# Editing a minibinder against a Caballeronia hemerythrin domain

Let us begin with a phenylalanine. It sat on a helix of our target, a hemerythrin domain-containing protein from unclassified Caballeronia, in a nonpolar strip bordered by charges. All structures and effects on binding here came from modelling complexes and rating their interfaces, not from measurement.

The target: MSTVHSPRHPDALDMLEADHRALEQLFDAFDRAGAAAPEHKQSLVQRACELLTIHAIVEEELLYPMAQDALAAQGNIDVDEAYVEHFLMTSLIDRLASLTAGEDGFDATFRMLKEHAGRHVAEEETTLFPELRRAQLDLVTLGARMDARRNALRGRIDETAMTALPH

The starting binder: MRYLRGGYRASPRVFRRLKETLYGYYEEKRRLAAAATDPEEKEIYEEEARALREFIEEVEAEEEAWRRRRR

In silico complex, binder last:
Amino acid sequence: MSTVHSPRHPDALDMLEADHRALEQLFDAFDRAGAAAPEHKQSLVQRACELLTIHAIVEEELLYPMAQDALAAQGNIDVDEAYVEHFLMTSLIDRLASLTAGEDGFDATFRMLKEHAGRHVAEEETTLFPELRRAQLDLVTLGARMDARRNALRGRIDETAMTALPH
Amino acid sequence: MRYLRGGYRASPRVFRRLKETLYGYYEEKRRLAAAATDPEEKEIYEEEARALREFIEEVEAEEEAWRRRRR
């Protein structure tokens, strides 16, 4: 009998992996969008960038410090590289915010974000996350903290968008 | 989005790794463009290489500004 396949409560890594799957769906939808659908592409890119921004903040504030503490004796270089990869992703997101779908460089810049994010996701899921599961950390409690943080971040985005609107 | 971004810890290592990563992507796109036989594929790779080159220039400018502030 295998307990690996039994239903269990979602934890921090389950939440992050769900983010990764949602991101992949947005990338796939972008690839399927045609040149005649610039508003649709703009919406997909905006949603991917918002997801990645919140995802990266939560990882940097909550996951990576815990991973660094738990895996320090193992010389876990992946955490240091994750911070570098997040800086690149954030910089690409900033560039996309200055572009509009249909403009030169928009598709190319988003494809670079997709390629980079894909490599980052693969590194986390094949190396970092398995090591964190073996460390026997309280990932359920971490997941609750991450969820609360994500909700606060989404609330702040909604408030800022409302105050930035005319009227 | 940008206004919710956390701070990064800039360092010579961070800038070096970023440049290595971006130049790696740039060189890959240059190679793909040179090897492409389909003109439309070639143009896509050339556009990607151009976007990467512009981004690399921005990172290099940020690095220079950061170094000046530390000295």

Each trial edited the parent sequence, our best binder so far. Edited residues were always the binder's, and their partners the target's.

## Trial 1: R5K+Y25H

Binder R5 touched T90 and paired with D94; Y25 lay against H116 and R119, hydrogen-bonding to the histidine. The edits were predicted to impair binding. No reliable pose emerged, though shorter side chains may have missed those partners.

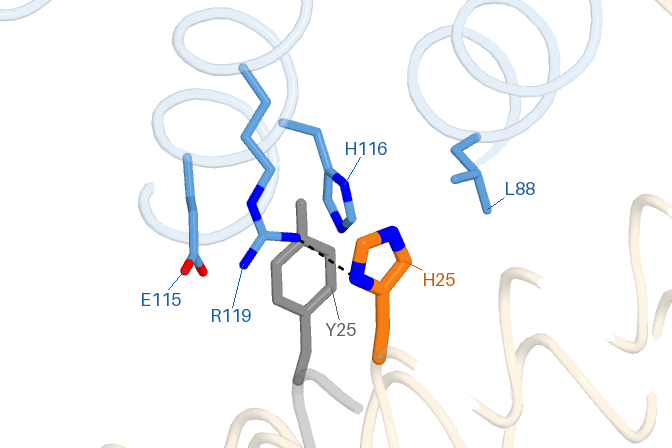
Y25H near target L88, E115, H116 and R119, with the old side chain gray, the new orange and target residues blue. Each close-up shows one of several predicted models, with close polar atoms joined by dashes; a bond that most other predictions lack is treated as absent in the text.

## Trial 2: R2W+E62V

Binder R2 grazed D94, and E62 had no lasting partner. Predicted binding hardly changed. Tryptophan also just brushed D94 and valine stayed free, suggesting peripheral positions.

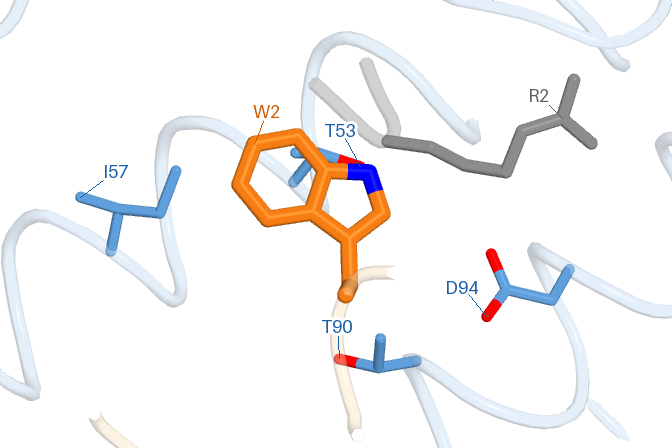
R2W near target T53, I57, T90 and D94, with the old binder superimposed.

## Trial 3: R13M+L22M+E48V

Binder R13 paired with D80 and E81, L22 touched L88, and E48 bridged to R111 beside A108 and M112. This variant was a poorer predicted binder. Its placement was uncertain, but nonpolar replacements could not keep those salt bridges, a plausible cost.

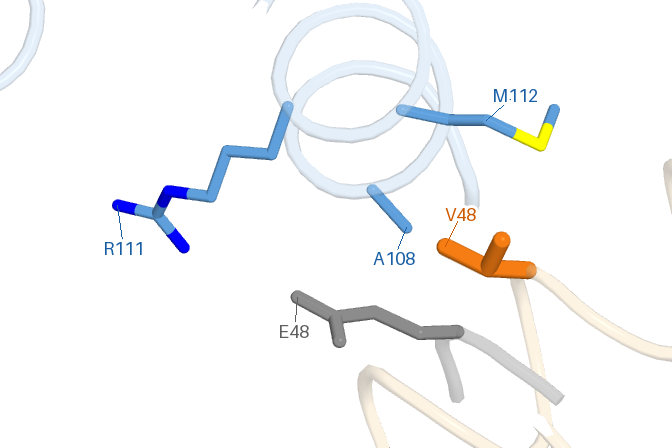
E48V beside target A108, R111 and M112.

## Trial 4: Y25F+E41V

Recall that binder Y25 hydrogen-bonded to H116; E41 had no steady contact. The pair was expected to reduce affinity. F25 rested on L88 and H116 without the bond, while V41 remained free, making the missing hydroxyl the likelier cause.

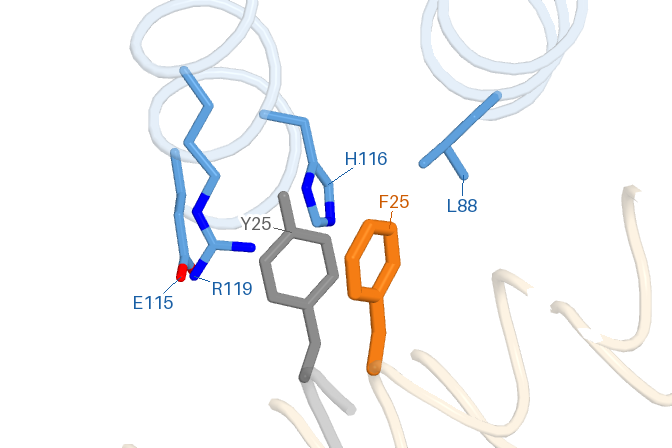
Y25F among target L88, E115, H116 and R119.

## Trial 5: R5Q+V14F+E48V

Binder R5 and E48 formed salt bridges with D94 and R111, respectively, while V14 skimmed V84. Together the edits were predicted to destabilize the complex. Without a dependable pose, we could only suspect the lost charges.

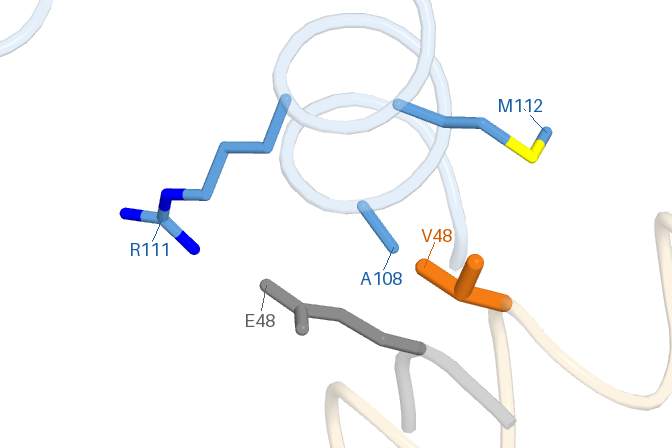
E48V with target A108, R111 and M112.

## Trial 6: R2S+L4F+K29Y

In the binder's loop, R2 brushed D94 and L4 met R156; on its first helix, K29 lay across M112 and paired with E115. We got a far poorer predicted binder. Its pose was unresolved, so losing lysine's salt bridge was just one possible explanation.

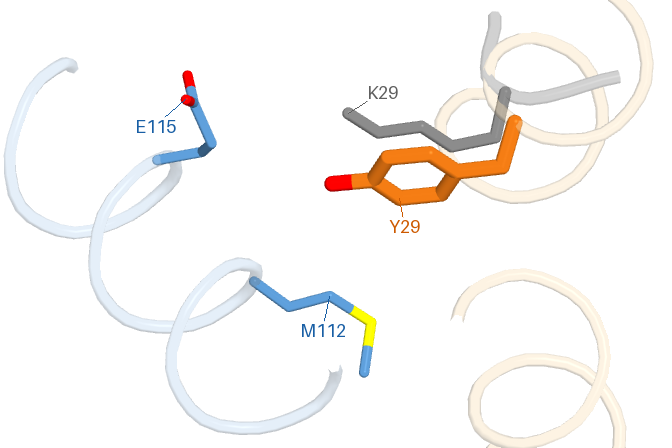
K29Y beside target M112 and E115.

## Trial 7: K29G+E54K

Binder K29 paired with E115, and E54 with R95. Replacing both was expected to reduce affinity. No clear pose formed; perhaps glycine loosened the helix, or the new lysine repelled target R95.

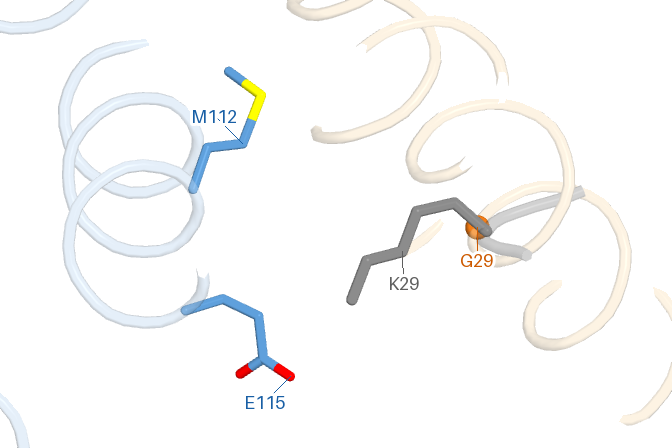
K29G near target M112 and E115.

## Trial 8: M1N+F55D

Binder M1 touched E50 and T53, while F55 nestled among L88, S91, L92 and R95. These edits were predicted to impair binding. The new contacts were uncertain, but burying aspartate beside leucines would probably be costly.

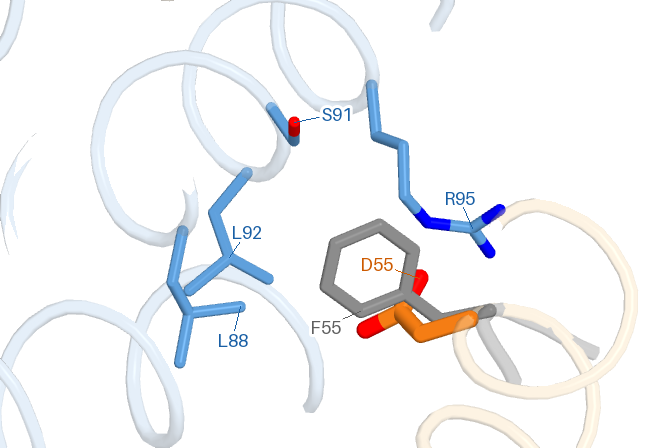
F55D laid onto the earlier pose, near target L88, S91, L92 and R95.

## Trial 9: L18Y+E62Y

Binder L18 sat against F87 and L88; E62 lacked a partner. The tyrosines were predicted to destabilize the complex. Yet Y18 kept those neighbors, added V84 and hydrogen-bonded to S91, while Y62 grazed F87. These contacts did not explain the decline.

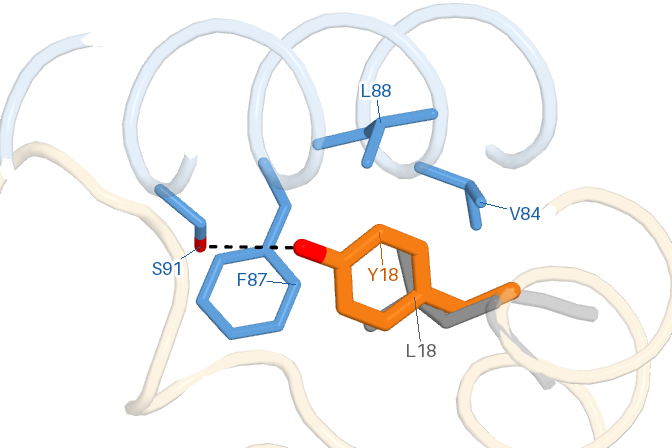
L18Y against target V84, F87, L88 and S91.

## Trial 10: V14F+T21I

Binder V14 scarcely reached V84, and T21 leaned on L88. This pair was expected to enhance affinity greatly, and it entered the parent sequence.

The pose shifted. F14 covered V84 and F87, I21 lightly touched the surface around L88, and binder E28 gained a salt bridge to R119, though near like-charged E115. The larger ring plausibly filled out the nonpolar interface, but V14F had also appeared in trial 5's loss, and neither edit was tested alone.

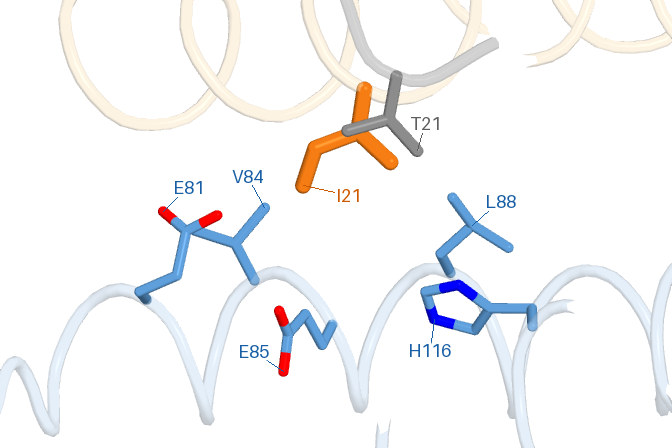
T21I near target E81, V84, E85, L88 and H116.

## Trial 11: L18D+E47D+E54Q

Binder L18 now touched V84, F87 and L88; E47 skimmed A108 and R111, and E54 paired with R95. The result was a poorer predicted binder. D18 held a charge against F87 and L88, and Q54 traded the salt bridge for a hydrogen bond. Either could have hurt.

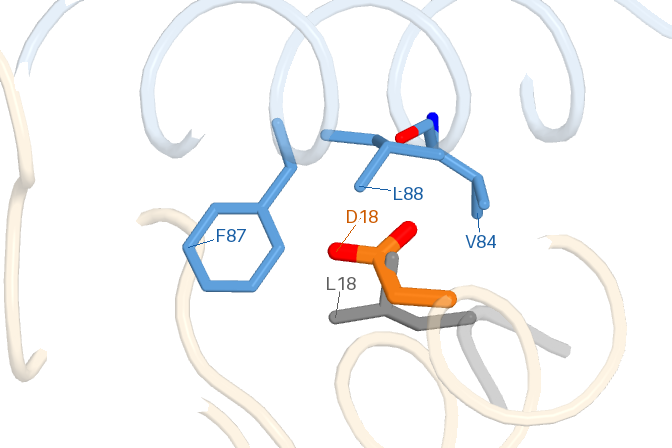
L18D against target V84, F87 and L88.

## Trial 12: E28D+E48D

Binder E28 paired with R119 and E48 with R111, both close to the target's negative E115. Shortening them was predicted to stabilize the complex, and both edits were kept. The salt bridges survived, and D48 no longer approached E115, which may have eased repulsion.

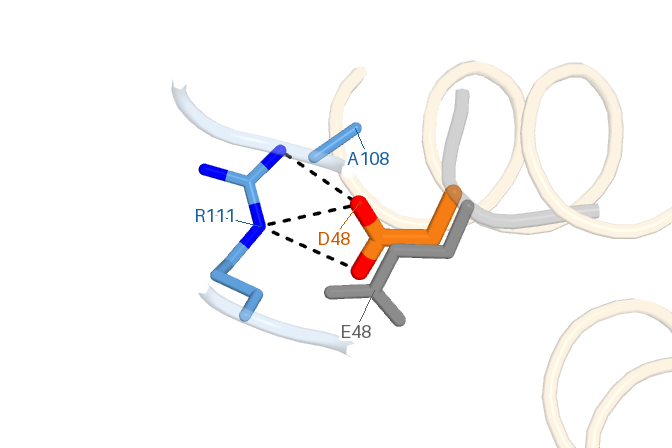
E48D beside target A108 and R111.

## Trial 13: Y25F+R31D

Binder Y25 contacted E115, H116 and R119, while R31 had no regular partner. These edits were expected to reduce affinity. D31 stayed free, and F25 kept its neighbors but lost the hydrogen bond to H116, again suggesting that the hydroxyl mattered.

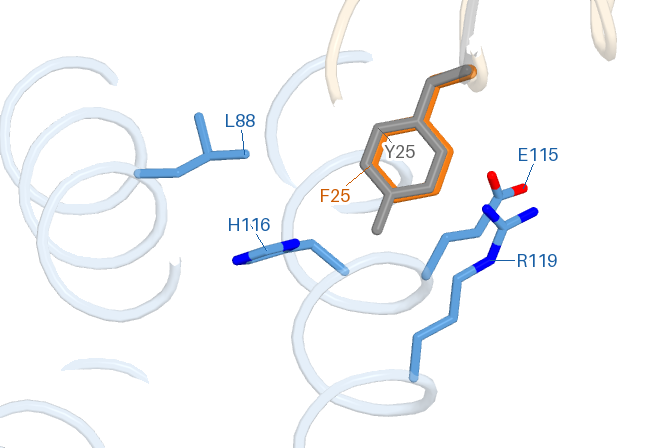
Y25F with target L88, E115, H116 and R119.

## Trial 14: R13H+R17Y

Binder R13 bridged to D78, and R17 to E81 while touching V84. Expected affinity stayed level, so the parent sequence stood. H13 lost contact, but Y17 lay on E81 and V84 and hydrogen-bonded to E85, perhaps compensating.

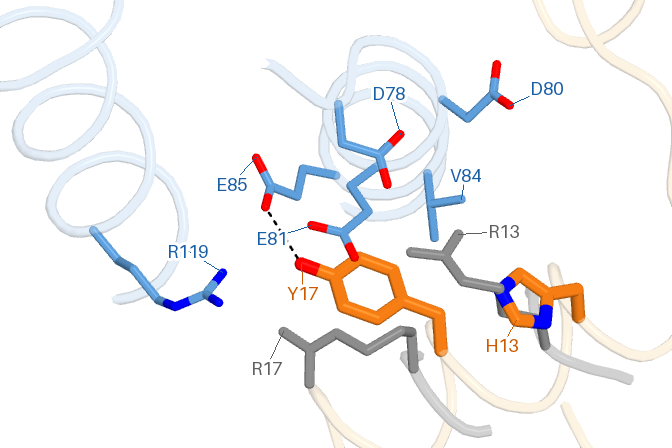
R13H+R17Y near target D78, E81, V84 and E85.

## Trial 15: R13K+D28E+D48E

Binder R13, D28 and D48 paired with D78, R119 and R111, respectively. The swaps were predicted to impair binding. E48 still reached R111, but K13 and E28 lost their bridges. Every charge was preserved, so side-chain geometry apparently mattered too.

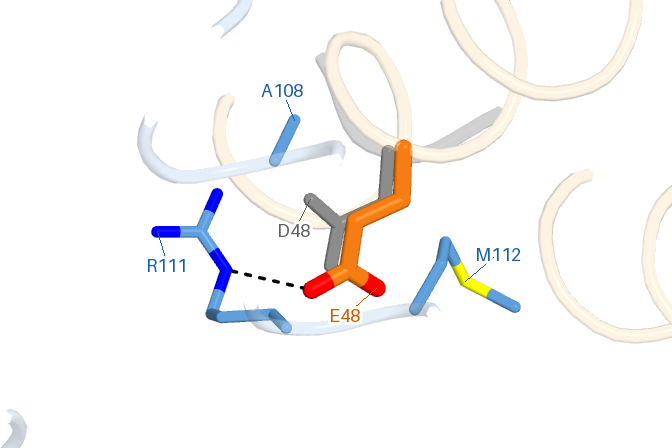
D48E near target A108, R111 and M112.

## Trial 16: D28E+F55L+E58D

Binder D28 paired with R119 near E115, F55 touched L88, S91 and R95, and E58 bridged to R95. This combination was predicted to improve binding and became the parent sequence.

E28 left the interface, L55 settled against L92, and D58 kept its bridge. Binder Y25 gained contact with L88 and M112, and K29 with M112. The smaller side chains at 55 and 58 may have let the helices seat better, though no edit was isolated.

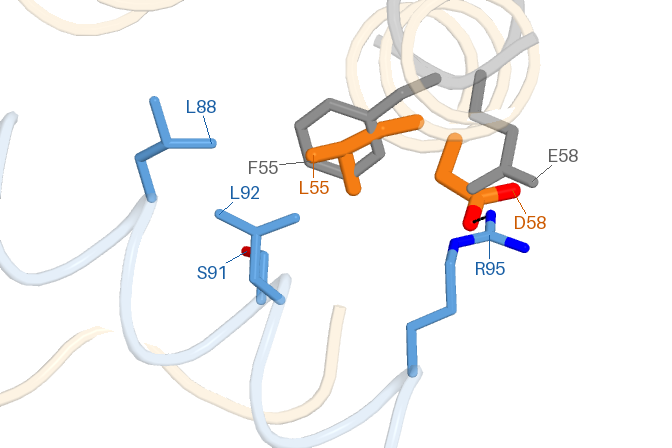
F55L+E58D beside target L88, S91, L92 and R95.

## Trial 17: R2Y+Y8S

Back in the loop, binder R2 grazed D94 and Y8 rested on Y83. Predicted stability was essentially unchanged, and neither edit was kept. Both new residues lacked partners, but binder L4 found A56 and I57, and R5 switched from E60 to D94. The loop seemed adaptable.

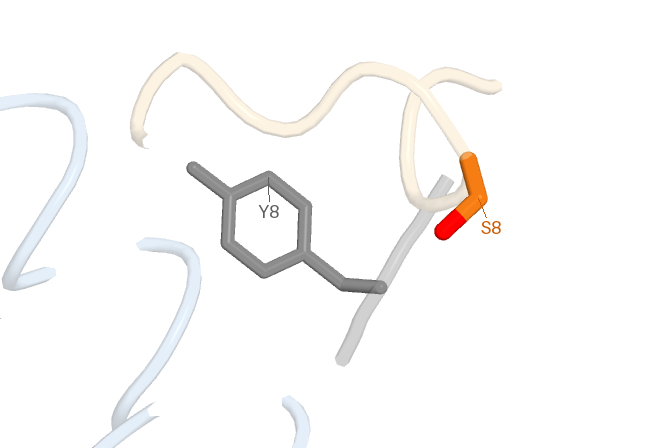
Y8S with the old binder superimposed and no target residue close enough to draw.

## Trial 18: M1Y+R5Q

Binder M1 touched S91; R5 met I57, paired with E60 and hydrogen-bonded to T90. We got a comparable predicted binder, leaving the parent sequence in place. Q5 only brushed T90, but Y1 reached I93 and binder L4 gained I57, possibly offsetting the loss.

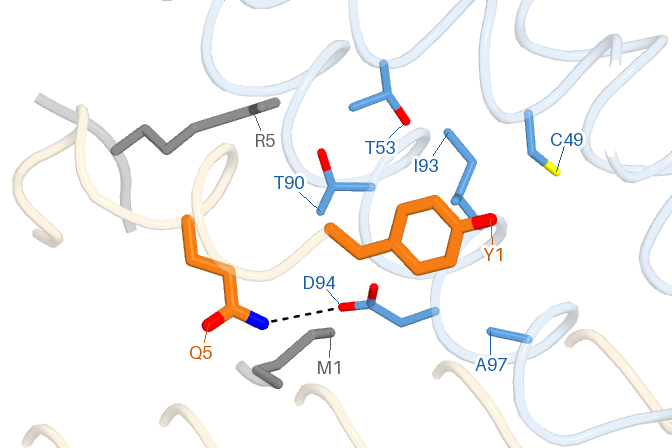
M1Y+R5Q near target T90, I93 and D94, with the old binder superimposed.

## Trial 19: F14L+L22A+L52T

Binder F14 covered V84 and F87, L22 touched L88, and L52 met M112. Shrinking them was predicted to destabilize the complex. L14 and T52 kept their partners, but A22 lost L88, and binder Y25 lost both L88 and its hydrogen bond to H116. Thinner nonpolar packing was a likely cause.

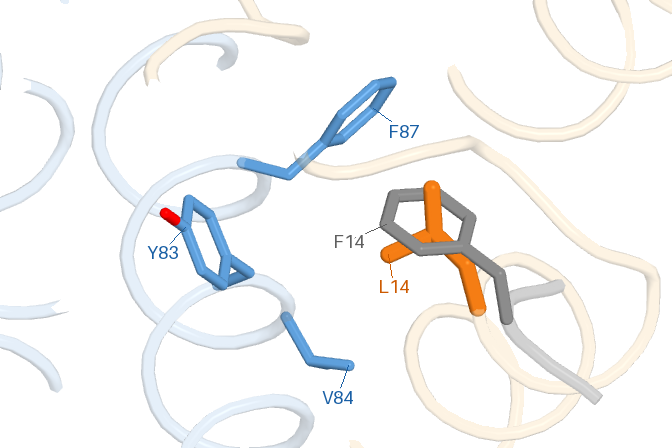
F14L beside target Y83, V84 and F87.

## V14F+T21I+E48D+F55L+E58D

The best design came from trial 16 and was a far better predicted binder than the start. It carried these five edits, position 28 having returned to glutamate.

Its sequence: MRYLRGGYRASPRFFRRLKEILYGYYEEKRRLAAAATDPEEKEIYEEDARALRELIEDVEAEEEAWRRRRR

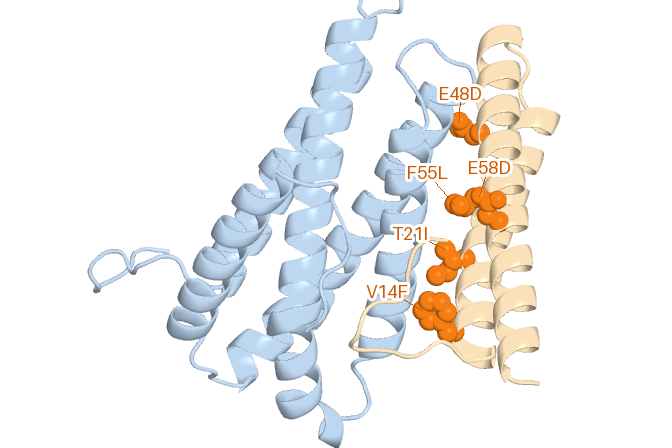
The final complex, with the target pale blue, the binder pale orange and side chains differing from the start as orange spheres.

So what did this target want? At the center, the predictions favored nonpolar cover: binder F14, L18 and L22 over the target's V84, F87 and L88, with binder L52 on M112 and L55 on L92. At binder position 25 they favored tyrosine, able to hydrogen-bond to target H116.

Around the edge, they favored complementary charges of suitable reach: binder K29 for target E115, D48 for R111, and E54 and D58 for R95. The binder's opening loop and positions 13 and 17 tolerated some changes.

Since edits always came in groups, each preference remained an inference. With that caution, the predictions disfavored aspartate at binder positions 18 or 55, trimming 14, 22 and 52 together, removing the hydroxyl at 25, and giving up the salt bridges at 29, 48 or 54.